The starting design was a nanobody (VHH) of 122 residues, modelled against a HicB family antitoxin from a Bacillota type II toxin-antitoxin system. Its CDR3 lay between a target strand and the neighbouring helices, while CDR1 and CDR2 covered an acidic stretch of sheet. All structures and outcomes here were computed, and none was measured.

Target sequence: MNYEYEADEDGRYAGSIEEIEYIVADGANLEELRANLTHHLMDYVNDYMNEYQRYFNASNTKKHAPYVLRILFEDDAESVASMLHGDAQLE

Starting nanobody, numbered sequentially along the chain: QVQLVESGGGVVQAGGSLRLSCAASGSSSRIYMVAWYRQAPGNVRRLVAAIKIRRGKTNYEDSVRGRFTISRDNAENTVSLQMNSLKPEDTAIYYCNVASKGYLTPFLGGSWGQGTQVTVSS

Co-folded model of the target and the binder:
């Protein structure tokens, strides 16, 4: 899975997951950004599975199901974080 | 806490247009994404359009793609939803919500305003 990111004027980073576009985070550096994106992704997967019928029956979240199911099989945050690859937003 | 006020709803004939506005006030927490949701009678609230505030990248539910446009008004710190080619099935209460960090829930959760009613007659 990929995430896009950009630095702001304060030297902090903001980013979002490309495959699950509703997940956003910031961080003081790229390592912190990735960790925060990982945490939010795991929370989203939990919410998705708790209301699976609702999420799978909506067109804008149905497409997330393959990624949600793949994350569901991971044992810890480090394993989930290893699946996220940064894609810097350059001109 | 961010306070959200929706406006611009009304009654319109099928094929008509409406422009909704979402105004945010309160806490100065950084807002990364704003979304419009709708709740039709007897249904759950569903996300229909979202915009990333800094770069303006948008996302739409398939049923509104090409007809609805979400945009930010930088001068007024508001987010708008332009709804064109309206259909009776677009009839719903429309809500906006934000993500300052974490994620936008596609359904229930978080704080919600009263919404703005959109009614499309055939």
């Amino acid at each position: 899975m990929n995430y896009e990111y950009e630095a702001d004027e304060d030297g902090r980073y903001a980013g979002s997951i490309e495959e699950i576009e509703y997940i956003v985070a910031d961080g003081a550096n790229l390592e912190e950004l990735r960790a925060n994106l990982t945490h939010h992704l795991m929370d989203y997967v939990n919410d998705y599975m708790n209301e699976y019928q609702r999420y799978f029956n909506a067109s804008n979240t149905k497409k997330h199901a393959p990624y949600v199911l793949r994350i569901l099989f991971e044992d810890d945050a480090e394993s989930v974080a290893s699946m996220l690859h940064g894609d810097a937003q350059l001109e | 806490q961010v306070q959200l006020v929706e406006s611009g709803g009304g009654v319109v004939q099928a094929g008509g247009s409406l422009r909704l506005s979402c105004a945010a006030s309160g806490s100065s927490s950084r807002i990364y994404m704003v979304a419009w949701y709708r709740q039709a009678p007897g249904n759950v609230r569903r996300l229909v359009a979202a915009i990333k505030i800094r770069r303006g990248k948008t996302n739409y539910e398939d049923s509104v793609r090409g007809r609805f446009t979400i945009s930010r008004d930088n001068a007024e710190n508001t987010v708008s939803l332009q709804m064109n080619s309206l259909k009776p099935e677009d009839t719903a209460i429309y809500y906006c919500n934000v993500a300052s960090k974490g994620y936008l829930t596609p359904f229930l959760g978080g704080s919600w305003g009263q919404g703005t009613q959109v009614t499309v007659s055939s």

In CDR3, the backbones of binder G102 and L104 paired with target V24 and Y22, and binder Y103 rested against target I23, H40, D43 and Y44. Binder R30, K52, R54 and K57 formed salt bridges to the acidic sheet. Each step edited the template, meaning the best design so far, and was compared with it. Edited positions always belong to the binder.

In step 1, A to I at position 99, in CDR3, appeared to impair predicted binding severely. The alanine had grazed target V24. The variant could not be placed reliably, so its contacts offered no explanation.

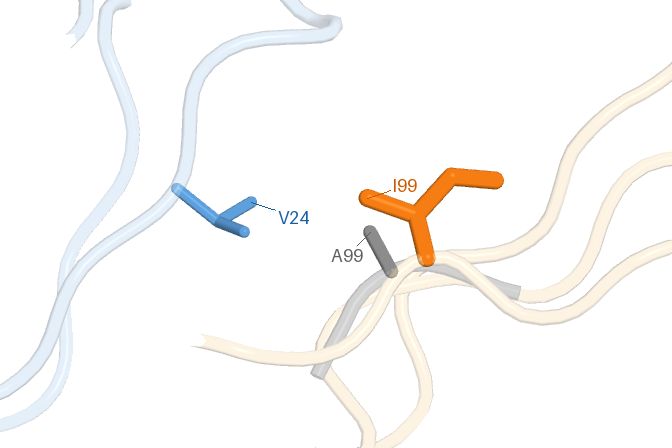
A to I at position 99 near target V24, with the variant laid onto the earlier pose (old side chain gray, new one orange, target residues blue). Throughout, dashed lines are the polar contacts of just the one model drawn; some don't hold up in repeat predictions, and the text doesn't count them.

Step 2 made three CDR3 edits, S to N at position 100, K to N at 101 and P to Q at 106, and predicted affinity improved. Position 100 had no lasting contact either way. N101 hydrogen-bonded to target H40, which the lysine had only brushed, while Q106 gave up most of the proline's contact with target Y55 and T61. The new bond may have helped, but no edit was isolated. All three entered the template.

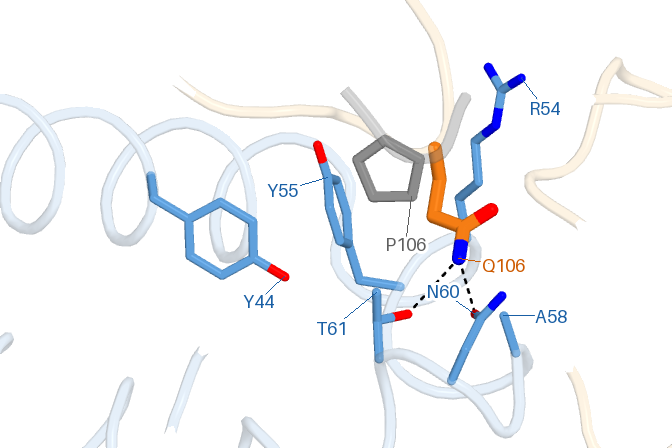
P to Q at position 106, with target Y44, R54, Y55 and T61.

After step 3, Y to E at position 103 and F to G at 107, predicted binding was far worse than the template's. The tyrosine had lain against target I23, D43, Y44 and D47, and the phenylalanine against target R54. All those contacts vanished. Lost packing and a carboxylate placed near two aspartates were both plausible causes.

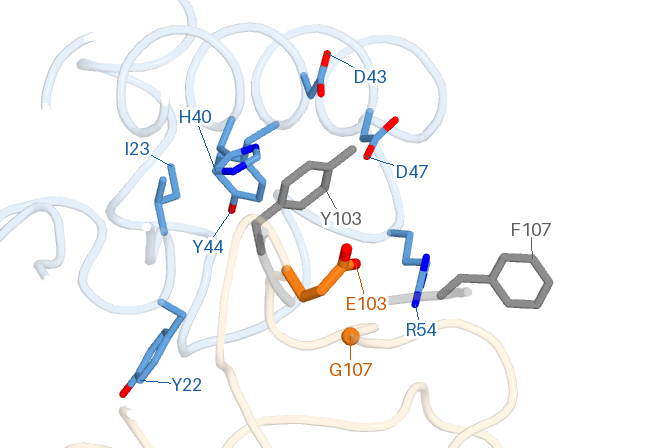
Y to E at position 103 and F to G at 107, with target I23, D43, Y44, D47 and R54.

In step 4, M to R at position 33 in CDR1 and G to K at 102 appeared to weaken modelled binding greatly. Both original residues had met target V24, the glycine through its backbone. No trustworthy pose emerged, though two long, charged side chains may have suited this hydrophobic spot poorly.

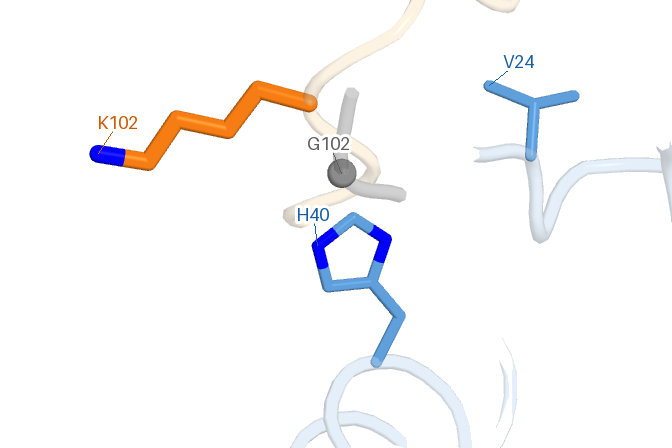
G to K at position 102, with target V24 and H40.

Step 5, T to S at position 105, left predicted affinity essentially unaltered. The serine hydrogen-bonded to target Y55, which the threonine had scarcely reached, but binder R30 lost its salt bridge to target D8. The template kept threonine.

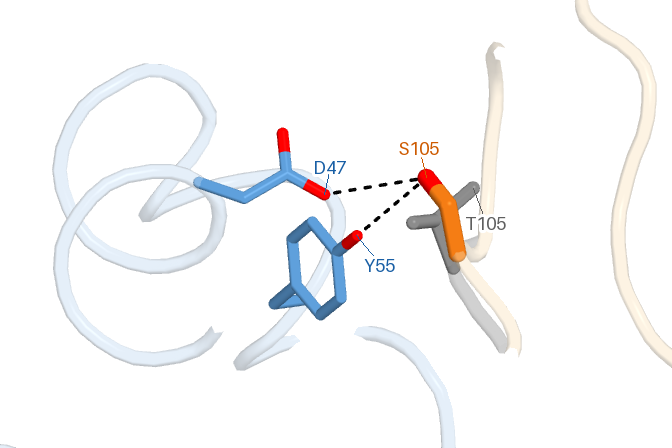
T to S at position 105, with target D47 and Y55.

After step 6, G to F at position 102, predicted binding was worse than the template's. The backbone hydrogen bond to target V24 disappeared, and the ring only skimmed its surroundings. Glycine, lacking a side chain, probably let the loop approach the strand more easily.

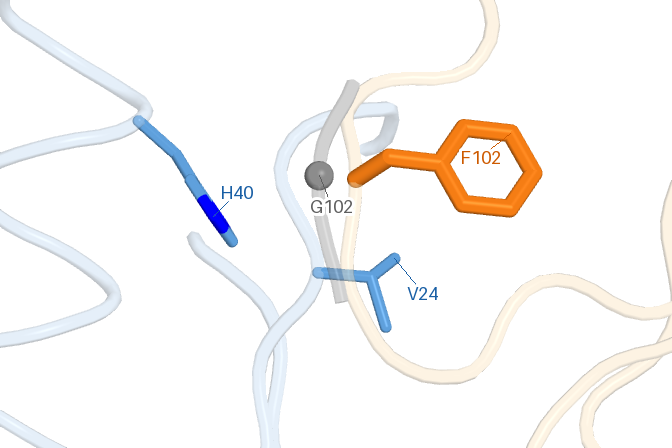
G to F at position 102, with target V24 and H40.

In step 7, A to W at position 50, in CDR2, appeared to improve predicted binding. The alanine had hardly reached target Y22, whereas the indole lay against both Y22 and E21. Filling that space apparently outweighed several polar contacts lost elsewhere, and W50 joined the template.

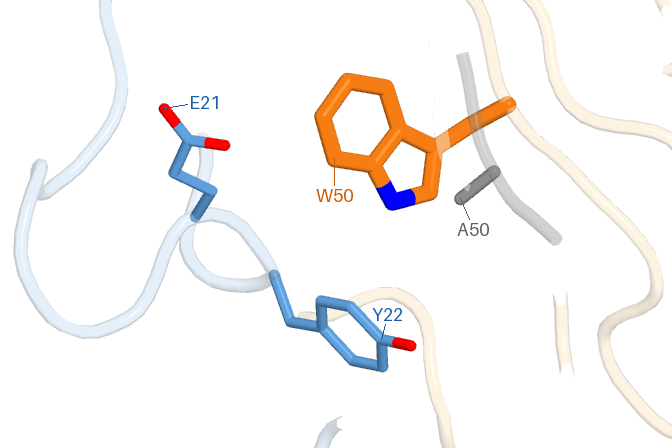
A to W at position 50, with target E21 and Y22.

Step 8 combined two CDR1 edits, R to M at position 30 and Y to W at 32, and predicted affinity was compromised. Position 30 stayed peripheral. The tyrosine had covered target E6, A14, G15 and S16 and hydrogen-bonded to E4 and S16. The tryptophan, lacking that hydroxyl, made neither bond and rested on target A14 and V24.

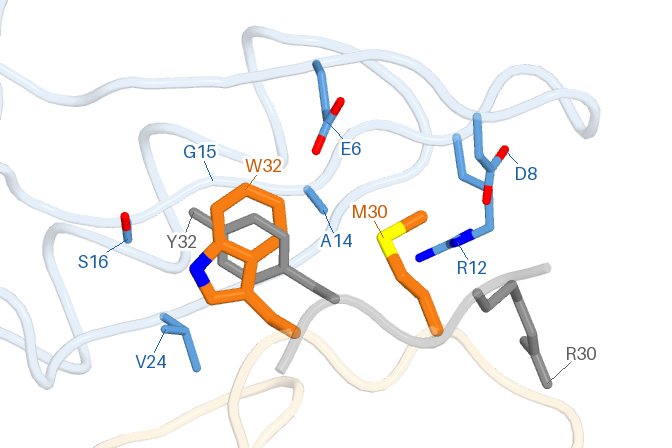
R to M at position 30 and Y to W at 32, with target D8, R12, A14, S16 and V24.

After step 9, R to M at position 30, Y to W at 32 and A to I at 99, predicted binding was worse than the template's. M30 reached target D8 and A14, W32 spread over the sheet, and I99 met target V24. The added packing evidently did not compensate, and the tyrosine's hydrogen bonds were again missing.

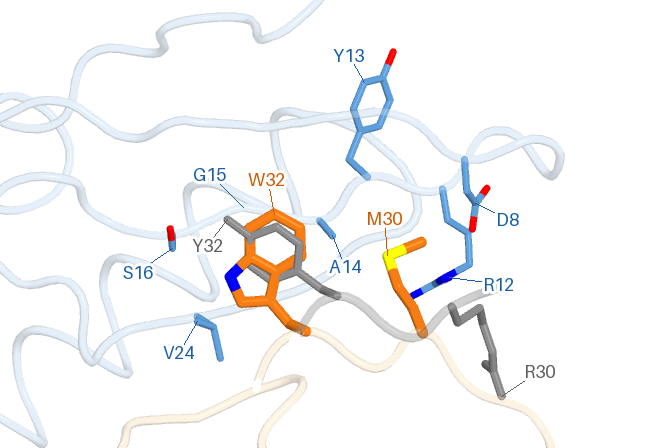
R to M at position 30 and Y to W at 32, with target D8, A14, G15, S16 and V24.

In step 10, R to F at position 54, K to Y at 57 and G to F at 102 appeared to impair predicted binding badly. The two CDR2 edits traded salt bridges to target E6 and E21 for ring contacts, and the pose shifted. F102 kept the backbone bond to target V24 this time. Removing positive charge from an acidic surface probably contributed, although phenylalanine at 102 had already been unfavorable alone.

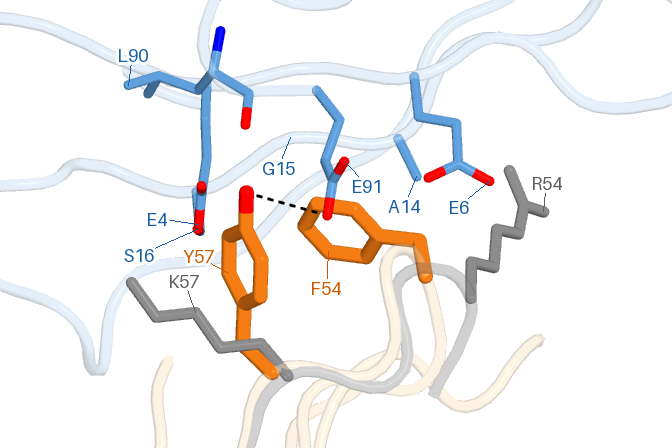
R to F at position 54 and K to Y at 57, with target E4, E6, A14 and G15, and the old binder laid onto the new pose.

Step 11 brought N to D at position 101, L to K at 104 and T to S at 105, and predicted affinity fell steeply. D101 still bonded to target H40 but put negative charge beside target D26. K104 lost the leucine's packing and backbone bond with target Y22, and the pose moved. S105 kept a bond to target Y55 and had been tolerated earlier, so the other two edits were likelier causes.

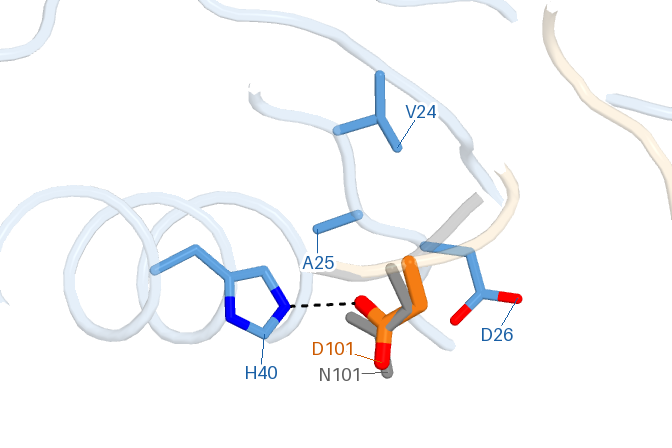
N to D at position 101, with target D26 and H40.

After step 12, W to A at position 50, R to D at 55 in CDR2 and N to K at 101, predicted binding was far below the template's. The packing against target E21 and Y22 largely went, as did the hydrogen bond to target H40. D55 replaced a nearly free arginine with an acid close to target E4. Any of these could have contributed.

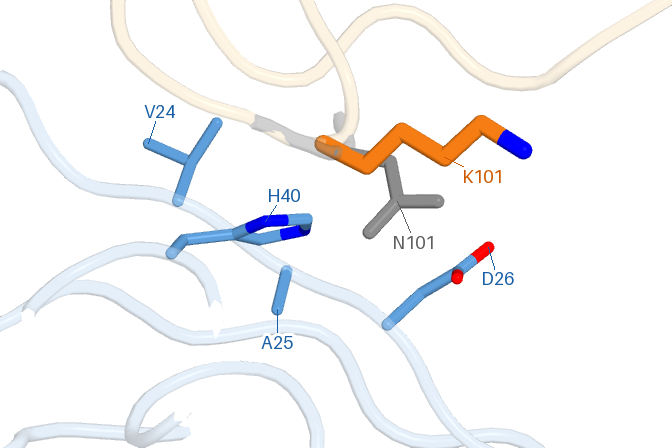
N to K at position 101, with target V24, A25, D26 and H40.

In step 13, Y to I at position 103 appeared to have no effect on predicted binding. The isoleucine lost the hydrogen bond to target D47 but nestled against target H40, D43 and Y44, suggesting that nonpolar packing mattered more here than the hydroxyl. The template stayed as it was.

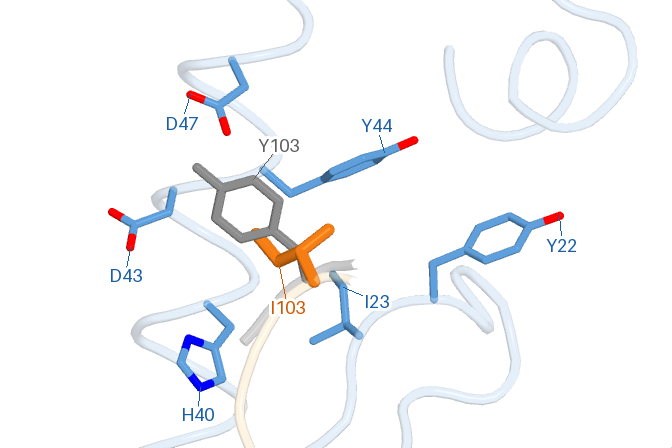
Y to I at position 103, with target H40, D43, Y44 and D47.

Step 14 made N to I at position 59 in CDR2, N to F at 101 and T to I at 105, and predicted affinity was heavily compromised. The original residues had hydrogen-bonded to target N60, H40 and Y55, respectively. Their hydrophobic replacements made little or no contact, so three bonds were lost with almost nothing in return.

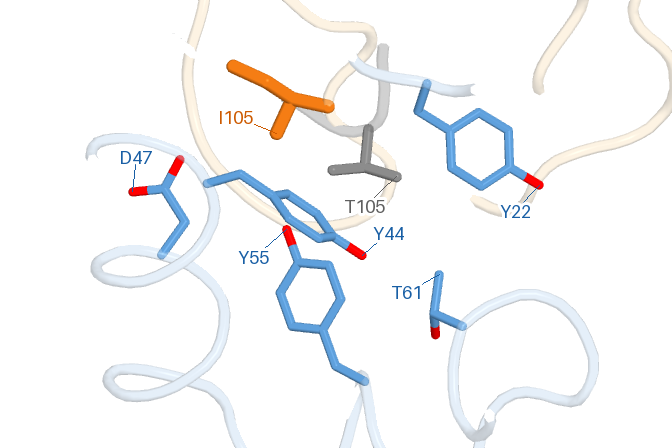
T to I at position 105, with target Y22 and Y55.

After step 15, Y to W at position 32 and A to I at 99, predicted binding was much worse than the template's. I99 pressed against target V24, but W32 covered only target E6 and A14 and lacked the bonds to E4 and S16.

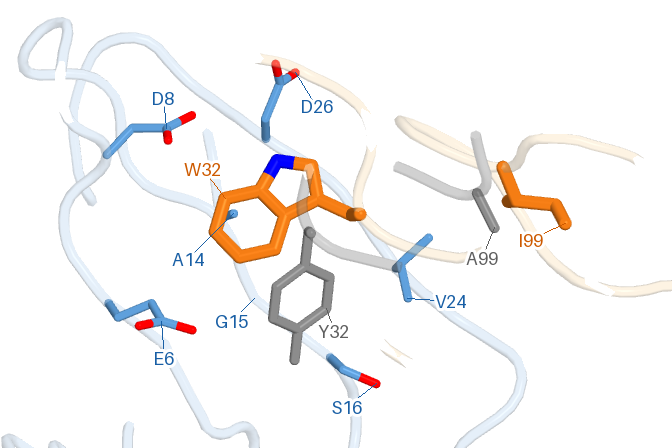
Y to W at position 32 and A to I at 99, with target E6, A14, S16 and V24.

In step 16, Y to W at position 32 alone appeared to impair predicted binding sharply. The indole touched more of the sheet than tyrosine had, yet made no hydrogen bonds to it. Every tryptophan variant here had lost ground, suggesting that the tyrosine's polar fit counted for more than contact area.

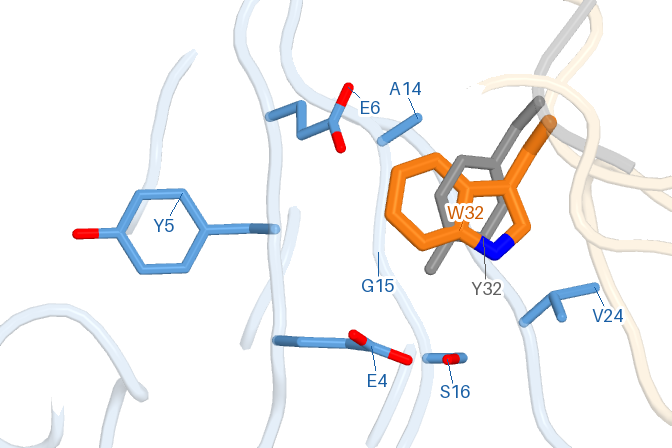
Y to W at position 32, with target E4, E6, A14, S16 and V24.

Step 17, Y to K at position 103, lowered predicted affinity greatly. The lysine kept most of the tyrosine's neighbours and formed a salt bridge with target D47, so its contacts did not explain the result. The cost of partly burying a charge was one possibility.

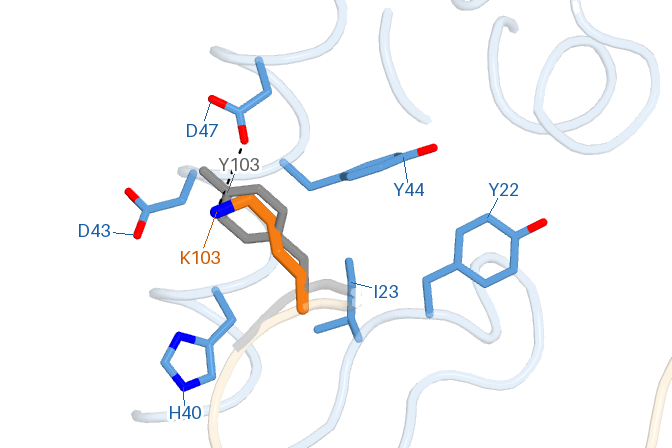
Y to K at position 103, with target I23, D43, Y44 and D47.

After step 18, A to I at position 99 and Y to I at 103, predicted binding was better than the template's. I99 turned a glancing contact with target V24 into close packing, and I103 sat against target H40, D43 and Y44. Since I103 alone had been neutral and I99 had been damaging in the starting design, the benefit of I99 probably depended on its surroundings. Both edits were kept.

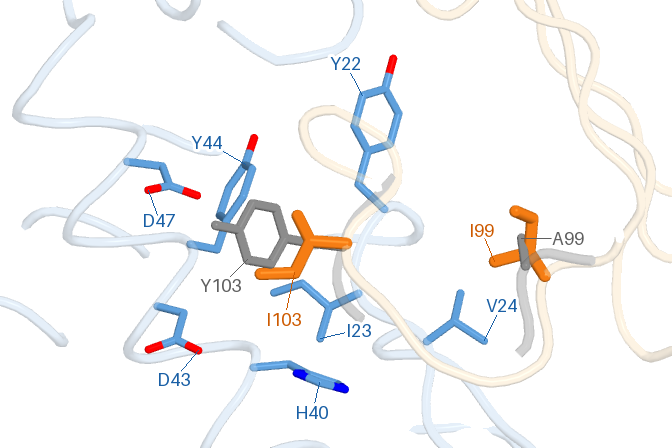
A to I at position 99 and Y to I at 103, with target V24, H40, D43 and Y44.

This design was the best overall, with a confidently modelled interface and predicted binding far better than the start's. It carried W50, I99, N100, N101, I103 and Q106.

Final sequence: QVQLVESGGGVVQAGGSLRLSCAASGSSSRIYMVAWYRQAPGNVRRLVAWIKIRRGKTNYEDSVRGRFTISRDNAENTVSLQMNSLKPEDTAIYYCNVINNGILTQFLGGSWGQGTQVTVSS

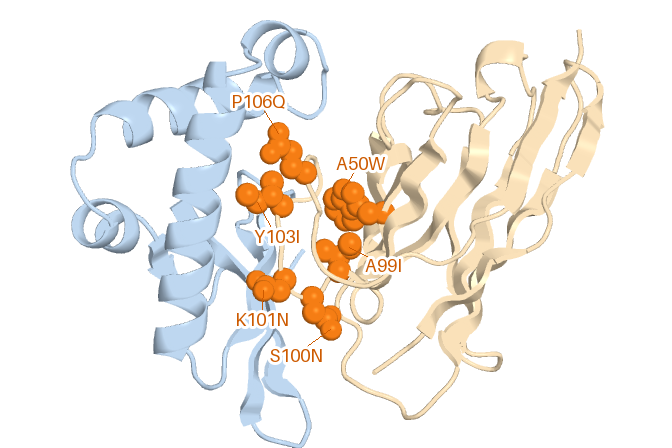
The final complex, with the target pale blue, the binder pale orange and the side chains that differ from the start as orange spheres.

For this target, the predictions favored a CDR3 whose backbone paired with target Y22, V24 and D26, with glycine at 102 and leucine at 104. They favored an uncharged, hydrophobic side chain at 103 against the helix, and isoleucine at 99 against target V24 when 103 was also isoleucine. Outside CDR3, they preferred tryptophan at 50 beside target E21 and tyrosine at 32 bonding to target S16.

With less certainty, because these positions were edited only in groups or left alone, they favored small, neutral hydrogen-bonding residues at 59 and 101, and basic residues at 52, 54, 55 and 57 facing target E4, E6 and E21. Position 105 accepted either threonine or serine, whose hydroxyl could reach target Y55. The predictions argued against tryptophan at 32, bulk at 102, charge at 103, and acidic side chains near the target's own acids.